Scientist: The target is the biotin carboxyl carrier protein of acetyl-CoA carboxylase from Planctomycetia, possibly just one domain of it.

Its sequence: MAESPTGPSGEQPDPDNVRRIHRLVRMMQQYDLTAIDLVEGPTTIRLRRRTEAALPGPSHAAPALPAPTQAAAPLPGPSAAAPSAAPTAPPPAPEVDGLLIESPMVGTYYQSSAPDAPPFVTVGATVRPETTVCIIEAMKVFTEIPAGVSGRIAEILVQDKQPVEFGQPLFRVVPS

The starting minibinder, 67 residues long: SRSDYERYRRRWRRYLRIIRAFKRFIRKTKGFSDPDTSFIIEYSKHDDYYYFRLEANGFKIRIYVRD

Structure prediction before any mutation:
Amino acid sequence: MAESPTGPSGEQPDPDNVRRIHRLVRMMQQYDLTAIDLVEGPTTIRLRRRTEAALPGPSHAAPALPAPTQAAAPLPGPSAAAPSAAPTAPPPAPEVDGLLIESPMVGTYYQSSAPDAPPFVTVGATVRPETTVCIIEAMKVFTEIPAGVSGRIAEILVQDKQPVEFGQPLFRVVPS
Amino acid sequence: SRSDYERYRRRWRRYLRIIRAFKRFIRKTKGFSDPDTSFIIEYSKHDDYYYFRLEANGFKIRIYVRD
């Protein structure tokens, strides 16, 4: 038995963590994801695909420049707010933030209280937390679903009579 | 507007598949013991990518997807 895995590994990787990381890498490749950050208890896993413009990778930890030779000359910091801190990974472009109203159960989505009734909400409608936005039918029980937030409906992510899963996004809401 | 609708529908199917895959990953990894676990999902759209954050009972996952 001359085979010995005397590689540079001095650590004791948990076999479950190794399988977990391998699976995350496959998912990242399968879905073409740029980055995954996972935190579970004491475990932190950070996966990044190498892109030259997206992340502050090795170039951020580049060797020391001759920057120590800068005397008291005026620092032409074009951005005193240190724009190269964390913003290089996500661009500082305006973002469209939204909250998702999820289905609280598995069932069938209905946009209205009856086949002939108008929909509870449409795109652009203003909602309050108590506003009914849809009905979910499960096992012949019809449950009215409140918005749970205040804001304006930006998107309706499902169609009338569509089956939905627990935790499936139904609406995107822009808080107001 | 019909073109905009089909674009949103395609995008919705894509990120639903991603969310579903990560929820399945969490359930298999943890052996889910709490059927009442709810997921907090935050969504943000930027010029060239989408950002998702999923949190559930001890898991915090942040995902970046190029559009």

Where does it sit?

Colleague: The binder's first helix lies against a target helix bearing L24, M27 and Y31, while its third strand pairs with the target strand from T34 to V39. All structures and binding changes here are computed by a model, not measured.

Scientist: Does the binder edit S44A/R62L strengthen its hold?

Colleague: No, predicted binding stays roughly level. The pose shifts, and A44 loses serine's hydrogen bond to target D97. L62 keeps the backbone bond to target D37, which needs no particular side chain. The start remains the working design.

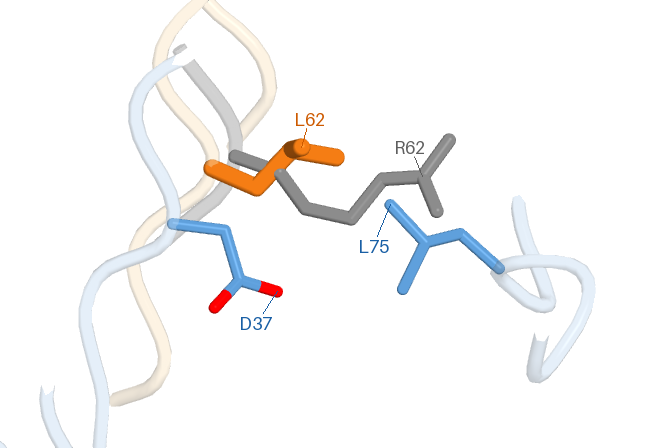
R62L near target D37 and L75, with the old binder overlaid on the new pose: old side chain gray, new orange, target residues blue. The close-ups each come from a single predicted structure, whose polar contacts are dashed; a bond that most other predictions lack is treated as absent in the text.

Scientist: Does Y5W/K23Q/I41V/K45W bind more or less avidly?

Colleague: More avidly, in the prediction, so it becomes the working design. In a shifted pose, W5 packs against target L99 and L100, Q23 bonds to target M139's backbone, and V41 pairs with target F142. W45 makes no steady contact. Binder W12 also settles against target P104 and T143. Engaging this second patch probably helps, though no single edit can take credit.

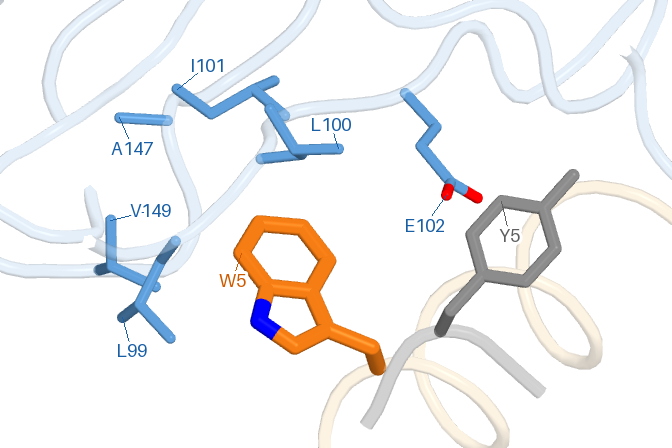
Y5W near target L99, L100 and E102, with the old binder overlaid on the new pose.

Scientist: What does K30L do to binding?

Colleague: It strengthens predicted binding and is kept. This helix position trades a salt bridge with target E40 for packing against target R20 and L38. Nonpolar contact seems worth more here than the charge pair.

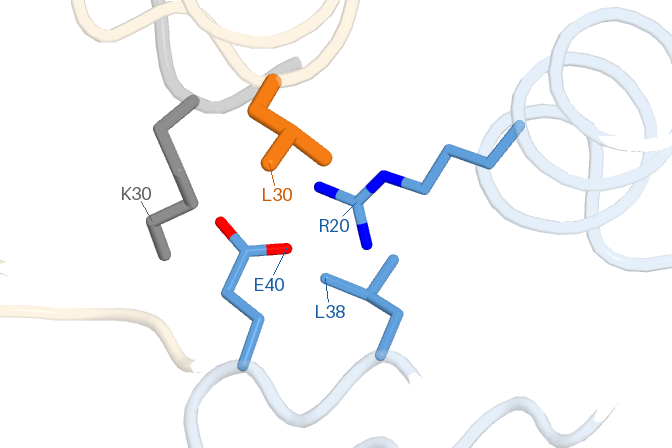
K30L with target R20, L38 and E40.

Scientist: Is W12M/H46S an improvement over the working design?

Colleague: No, it's a large predicted step backward, with no reliable pose. The helix's W12 had spread across target P104, M105, T143, I145 and P146, while loop residue H46 had no steady contact. Losing the broad ring is the likelier cause.

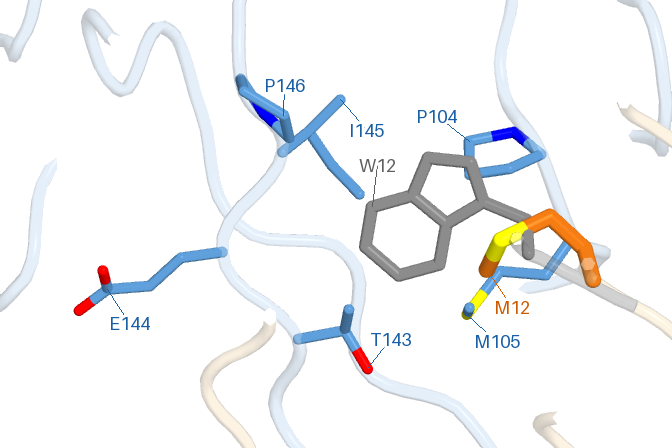
W12M with target P104, M105, T143, I145 and P146.

Scientist: Does F22H strengthen the hold?

Colleague: No, predicted binding gets far weaker, and the model cannot place the binder with confidence. On the helix, F22 nestles among target L24, M27, L33 and I36. A smaller, polar ring presumably suits that oily pocket poorly.

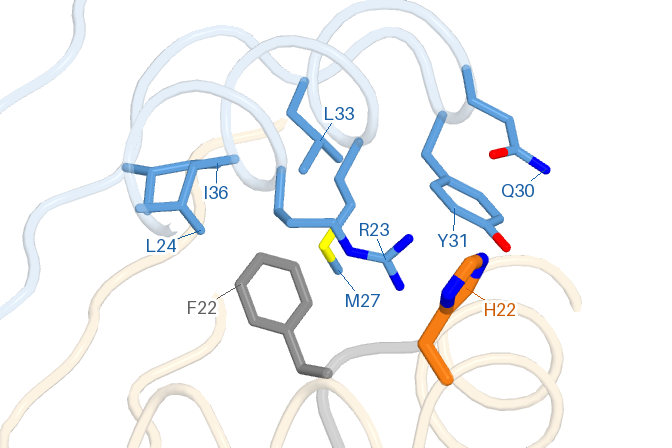
F22H near target L24, M27, L33 and I36, with the variant overlaid on the earlier pose.

Scientist: Is R14N/S38V/R62K/Y64M more or less avid than the working design?

Colleague: About equally avid, by prediction, so it isn't kept. N14 gives up arginine's bonds to target Y31 and D32, and loop residue V38 only grazes target F142. K62 and M64 preserve the strand pairing, and binder R17 gains contact with target Y31, perhaps offsetting the losses.

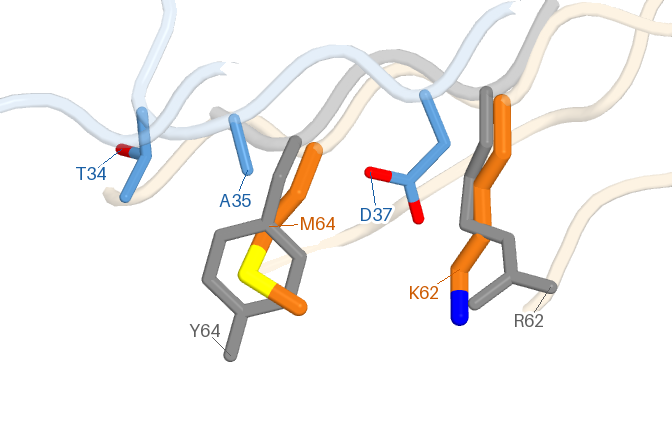
Y64M and R62K with target T34, A35 and D37.

Scientist: What does F22M/P35F/D36L do?

Colleague: It sharply weakens predicted binding, leaving no dependable pose. Methionine is nonpolar but lacks the flat ring that occupied the pocket. The loop also changes, where P35's backbone bonded to target K140 and D36 brushed it, so the blame may be shared.

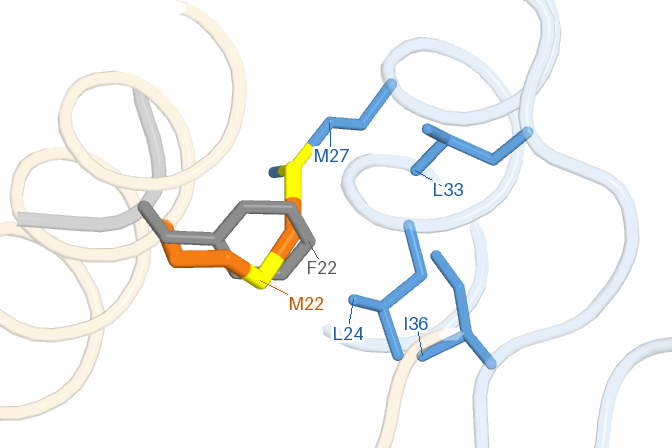
F22M with target L24, M27, L33 and I36.

Scientist: Is Y8F/L30I/P35T/F59Y an improvement?

Colleague: No, it's a major predicted setback, again without a trustworthy pose. Y8 had bonded to target P146's backbone, L30 lay against target R20 and L38, P35 bonded to target K140, and F59 rested on target E40. With all these disturbed together, the cause is unclear.

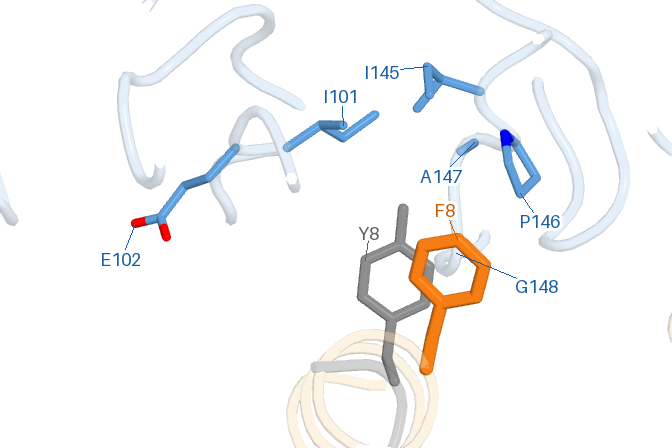
Y8F near target I145, P146 and G148.

Scientist: Does Y43M/S44R strengthen the hold?

Colleague: Yes, predicted binding strengthens, and both edits carry forward. On the first strand, M43 touches target P146 as tyrosine did, and position 44 still has no steady partner. Binder V41 even loses its packing with target V141, so the contacts don't explain the gain.

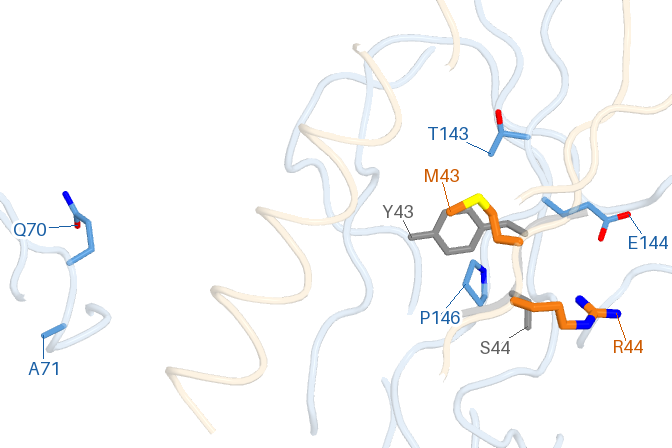
Y43M and S44R near target T143, E144 and P146.

Scientist: Does D4V/W5L bind more or less avidly?

Colleague: More avidly, the model says, making this the working design. W5 had come to rest on target E102, yet neither V4 nor L5, at the helix's start, makes steady contact. The tryptophan appears dispensable, and the interface offers no clear reason for the improvement.

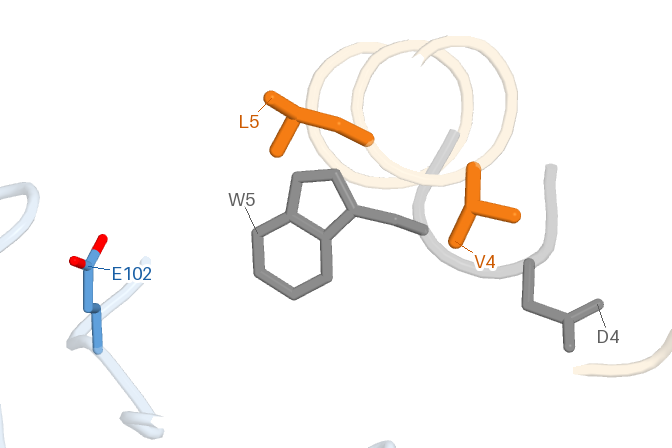
W5L and D4V near target E102.

Scientist: What does Y49W do to binding?

Colleague: It weakens predicted binding. On the second strand, W49 reaches target P56 where tyrosine had no steady contact, and binder R62 gains a salt bridge to target D37. But binder Q23 loses its bond to target M139, which may matter more.

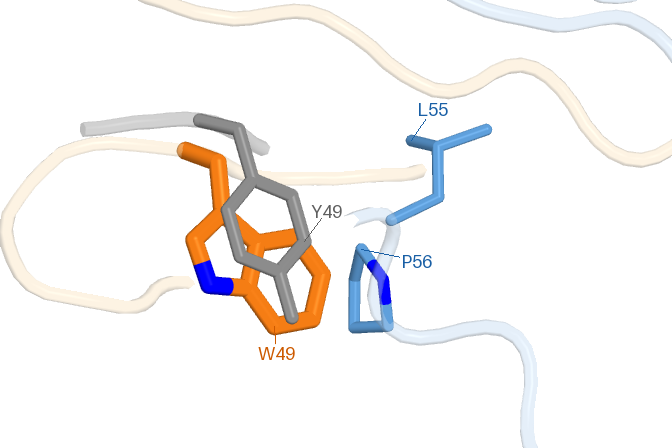
Y49W with target L55 and P56.

Scientist: Is F32V/T37E/E42R/R66P an improvement?

Colleague: No, it's predicted to be much worse. R42 turns a like-charge encounter with target E144 into a salt bridge, and P66 packs against target L33. However, loop residues V32 and E37 lose light contacts with target E40 and K140. Binder R14 and Y15 also lose hydrogen bonds to target D32 and T143, suggesting a less well-seated helix.

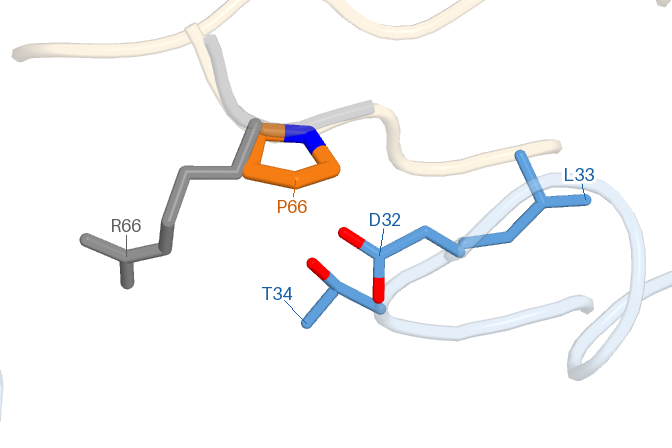
R66P near target D32, L33 and T34, with the old binder overlaid on the new pose.

Scientist: Does Y15T/F25Y/F39L/Y64N strengthen the hold?

Colleague: No, predicted binding falls steeply, and the pose shifts. T15 loses tyrosine's packing and hydrogen bond with target T143. L39 loses packing with target V141 and pairing with F142. Y25 stays on the target helix but leaves L38, while N64 keeps its strand pairing. The losses cluster on the second patch, a plausible cause.

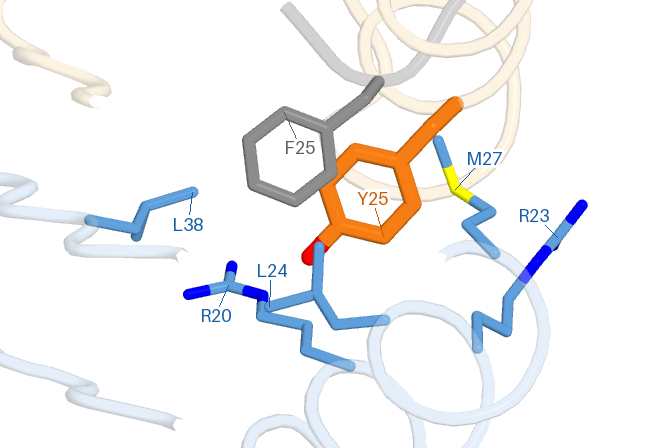
F25Y with target R20, R23, L24, M27 and L38.

Scientist: Is Y15H/T37S/F39L/G58P more or less avid?

Colleague: Far less avid in the model, with another pose shift. H15 loses target T143, and L39 no longer pairs with target K140 and F142. In the loops, S37 loses a faint touch on target K140, while P58 skims the target as glycine did. Positions 15 and 39 are again suspects, but they changed together.

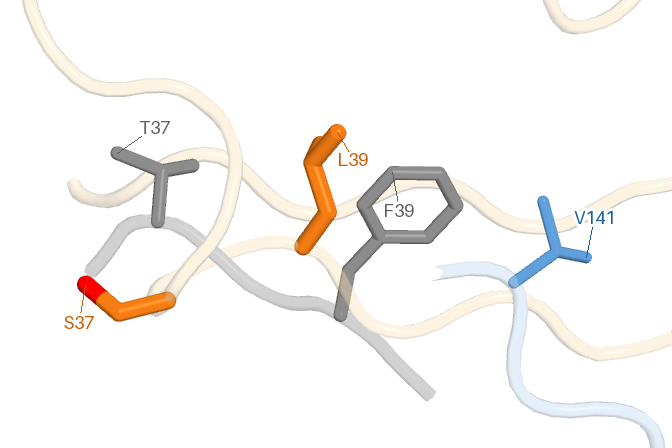
F39L and T37S near target V141.

Scientist: What does Y8Q/E42R/R62Q do?

Colleague: It strengthens predicted binding and becomes the working design. Y8 by now only brushes target E102, whereas Q8 bonds to target G148's backbone. R42 replaces repulsion from target E144 with a salt bridge, and Q62 keeps its backbone bond to target D37. E42R also appeared in a much weaker variant, so its effect can't be separated from its companions'.

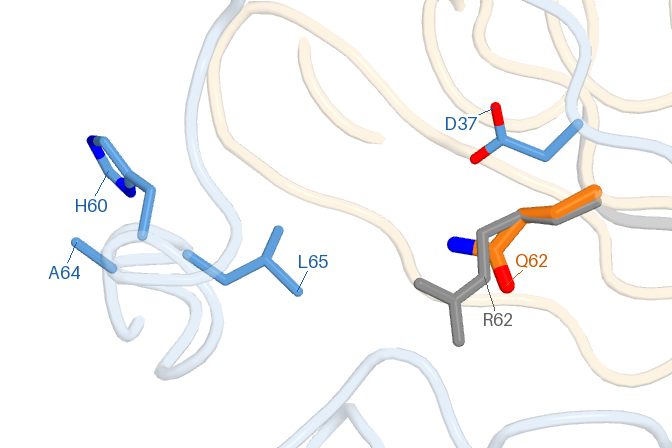
R62Q near target D37.

Scientist: Is Y15D/R24D an improvement?

Colleague: No, it's a large step backward in the prediction. On the helix, D24 gains a salt bridge to target R23, where arginine only grazed target Y31. But D15 loses tyrosine's contacts with target M105 and T143, and binder W12 loses them too. This suggests Y15 helps seat its neighbor, even with F39 intact.

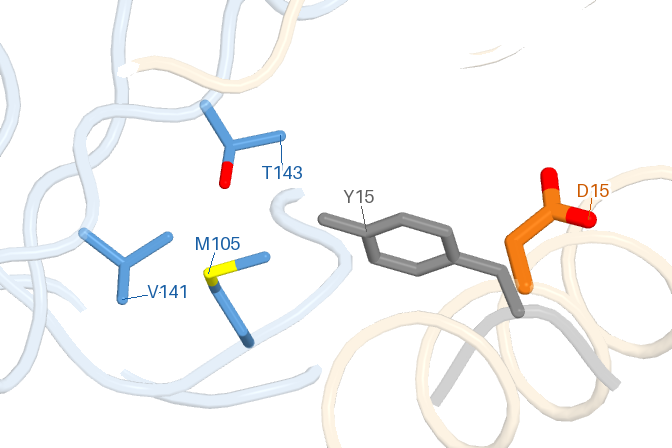
Y15D with target M105, V141 and T143.

Scientist: Does L16W/F32H strengthen the hold?

Colleague: No, predicted binding gets far weaker. W16 keeps leucine's contact with target M105 and adds packing and a backbone bond to P104. H32 swaps packing against target E40 for a hydrogen bond. Those contacts don't account for the drop, though crowding or lost nonpolar burial might.

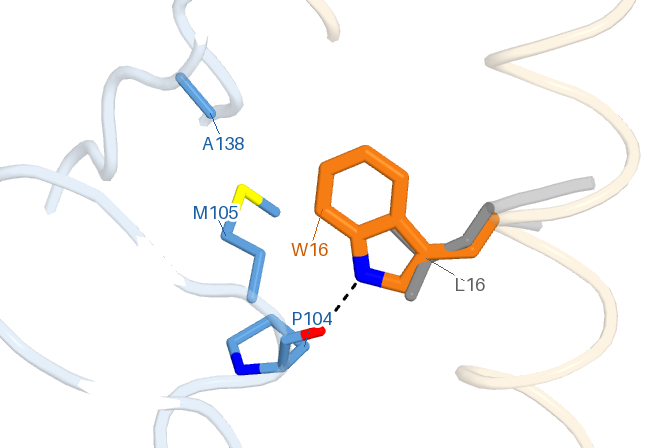
L16W with target P104, M105 and A138.

Scientist: Does V65P bind more or less avidly?

Colleague: Far less avidly, by prediction, and no convincing pose emerges. V65 only grazes target L33 and T34, but it follows Y64 in the paired strand. Proline lacks a backbone NH and restricts the chain's shape, so it probably distorts that strand.

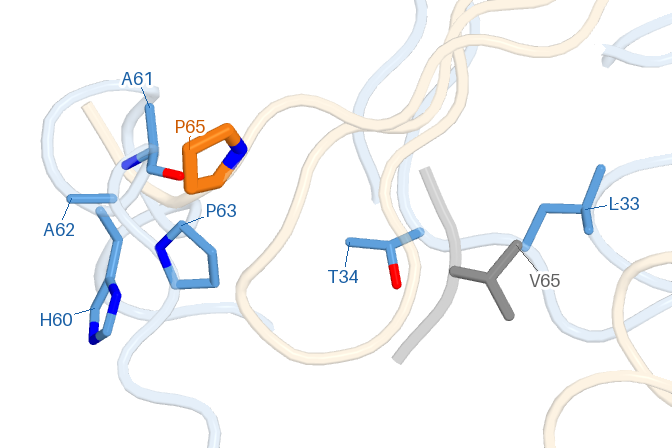
V65P near target L33 and T34, with the variant overlaid on the earlier pose.

Scientist: Which design comes out best overall?

Colleague: The one from the Y8Q/E42R/R62Q step. It also carries D4V, Y5L, K23Q, K30L, I41V, Y43M, S44R and K45W. It is predicted to bind far better than the start, with a confidently modelled interface.

Its sequence: SRSVLERQRRRWRRYLRIIRAFQRFIRKTLGFSDPDTSFIVRMRWHDDYYYFRLEANGFKIQIYVRD

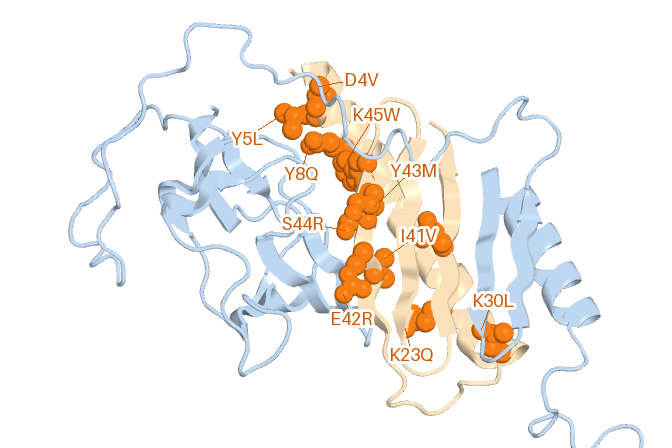
The final complex, with the target pale blue, the binder pale orange and side chains that differ from the start as orange spheres.

Scientist: So what does this target want from a binder?

Colleague: The predictions favor a helix spanning two patches, with a paired strand at each. On the first, they favor phenylalanine at binder position 22, among target L24, M27, L33 and I36, supported by F25 and by leucine at 30. On the second, around target M105 and T143, they favor the large aromatics W12 and Y15, though neither was changed alone.

Binder F39 and V41 pair with target K140 to E144, and arginine at 42 complements E144's charge. Binder residues 60 to 64 pair with target T34 to V39 through the backbone, so position 62 accepts varied side chains.

The predictions disfavor a polar ring at 22, smaller replacements for the central aromatics, and proline at 65. Added contacts are no guarantee either: variants with tryptophan at 16 or 49 gain some, yet are predicted to bind more weakly.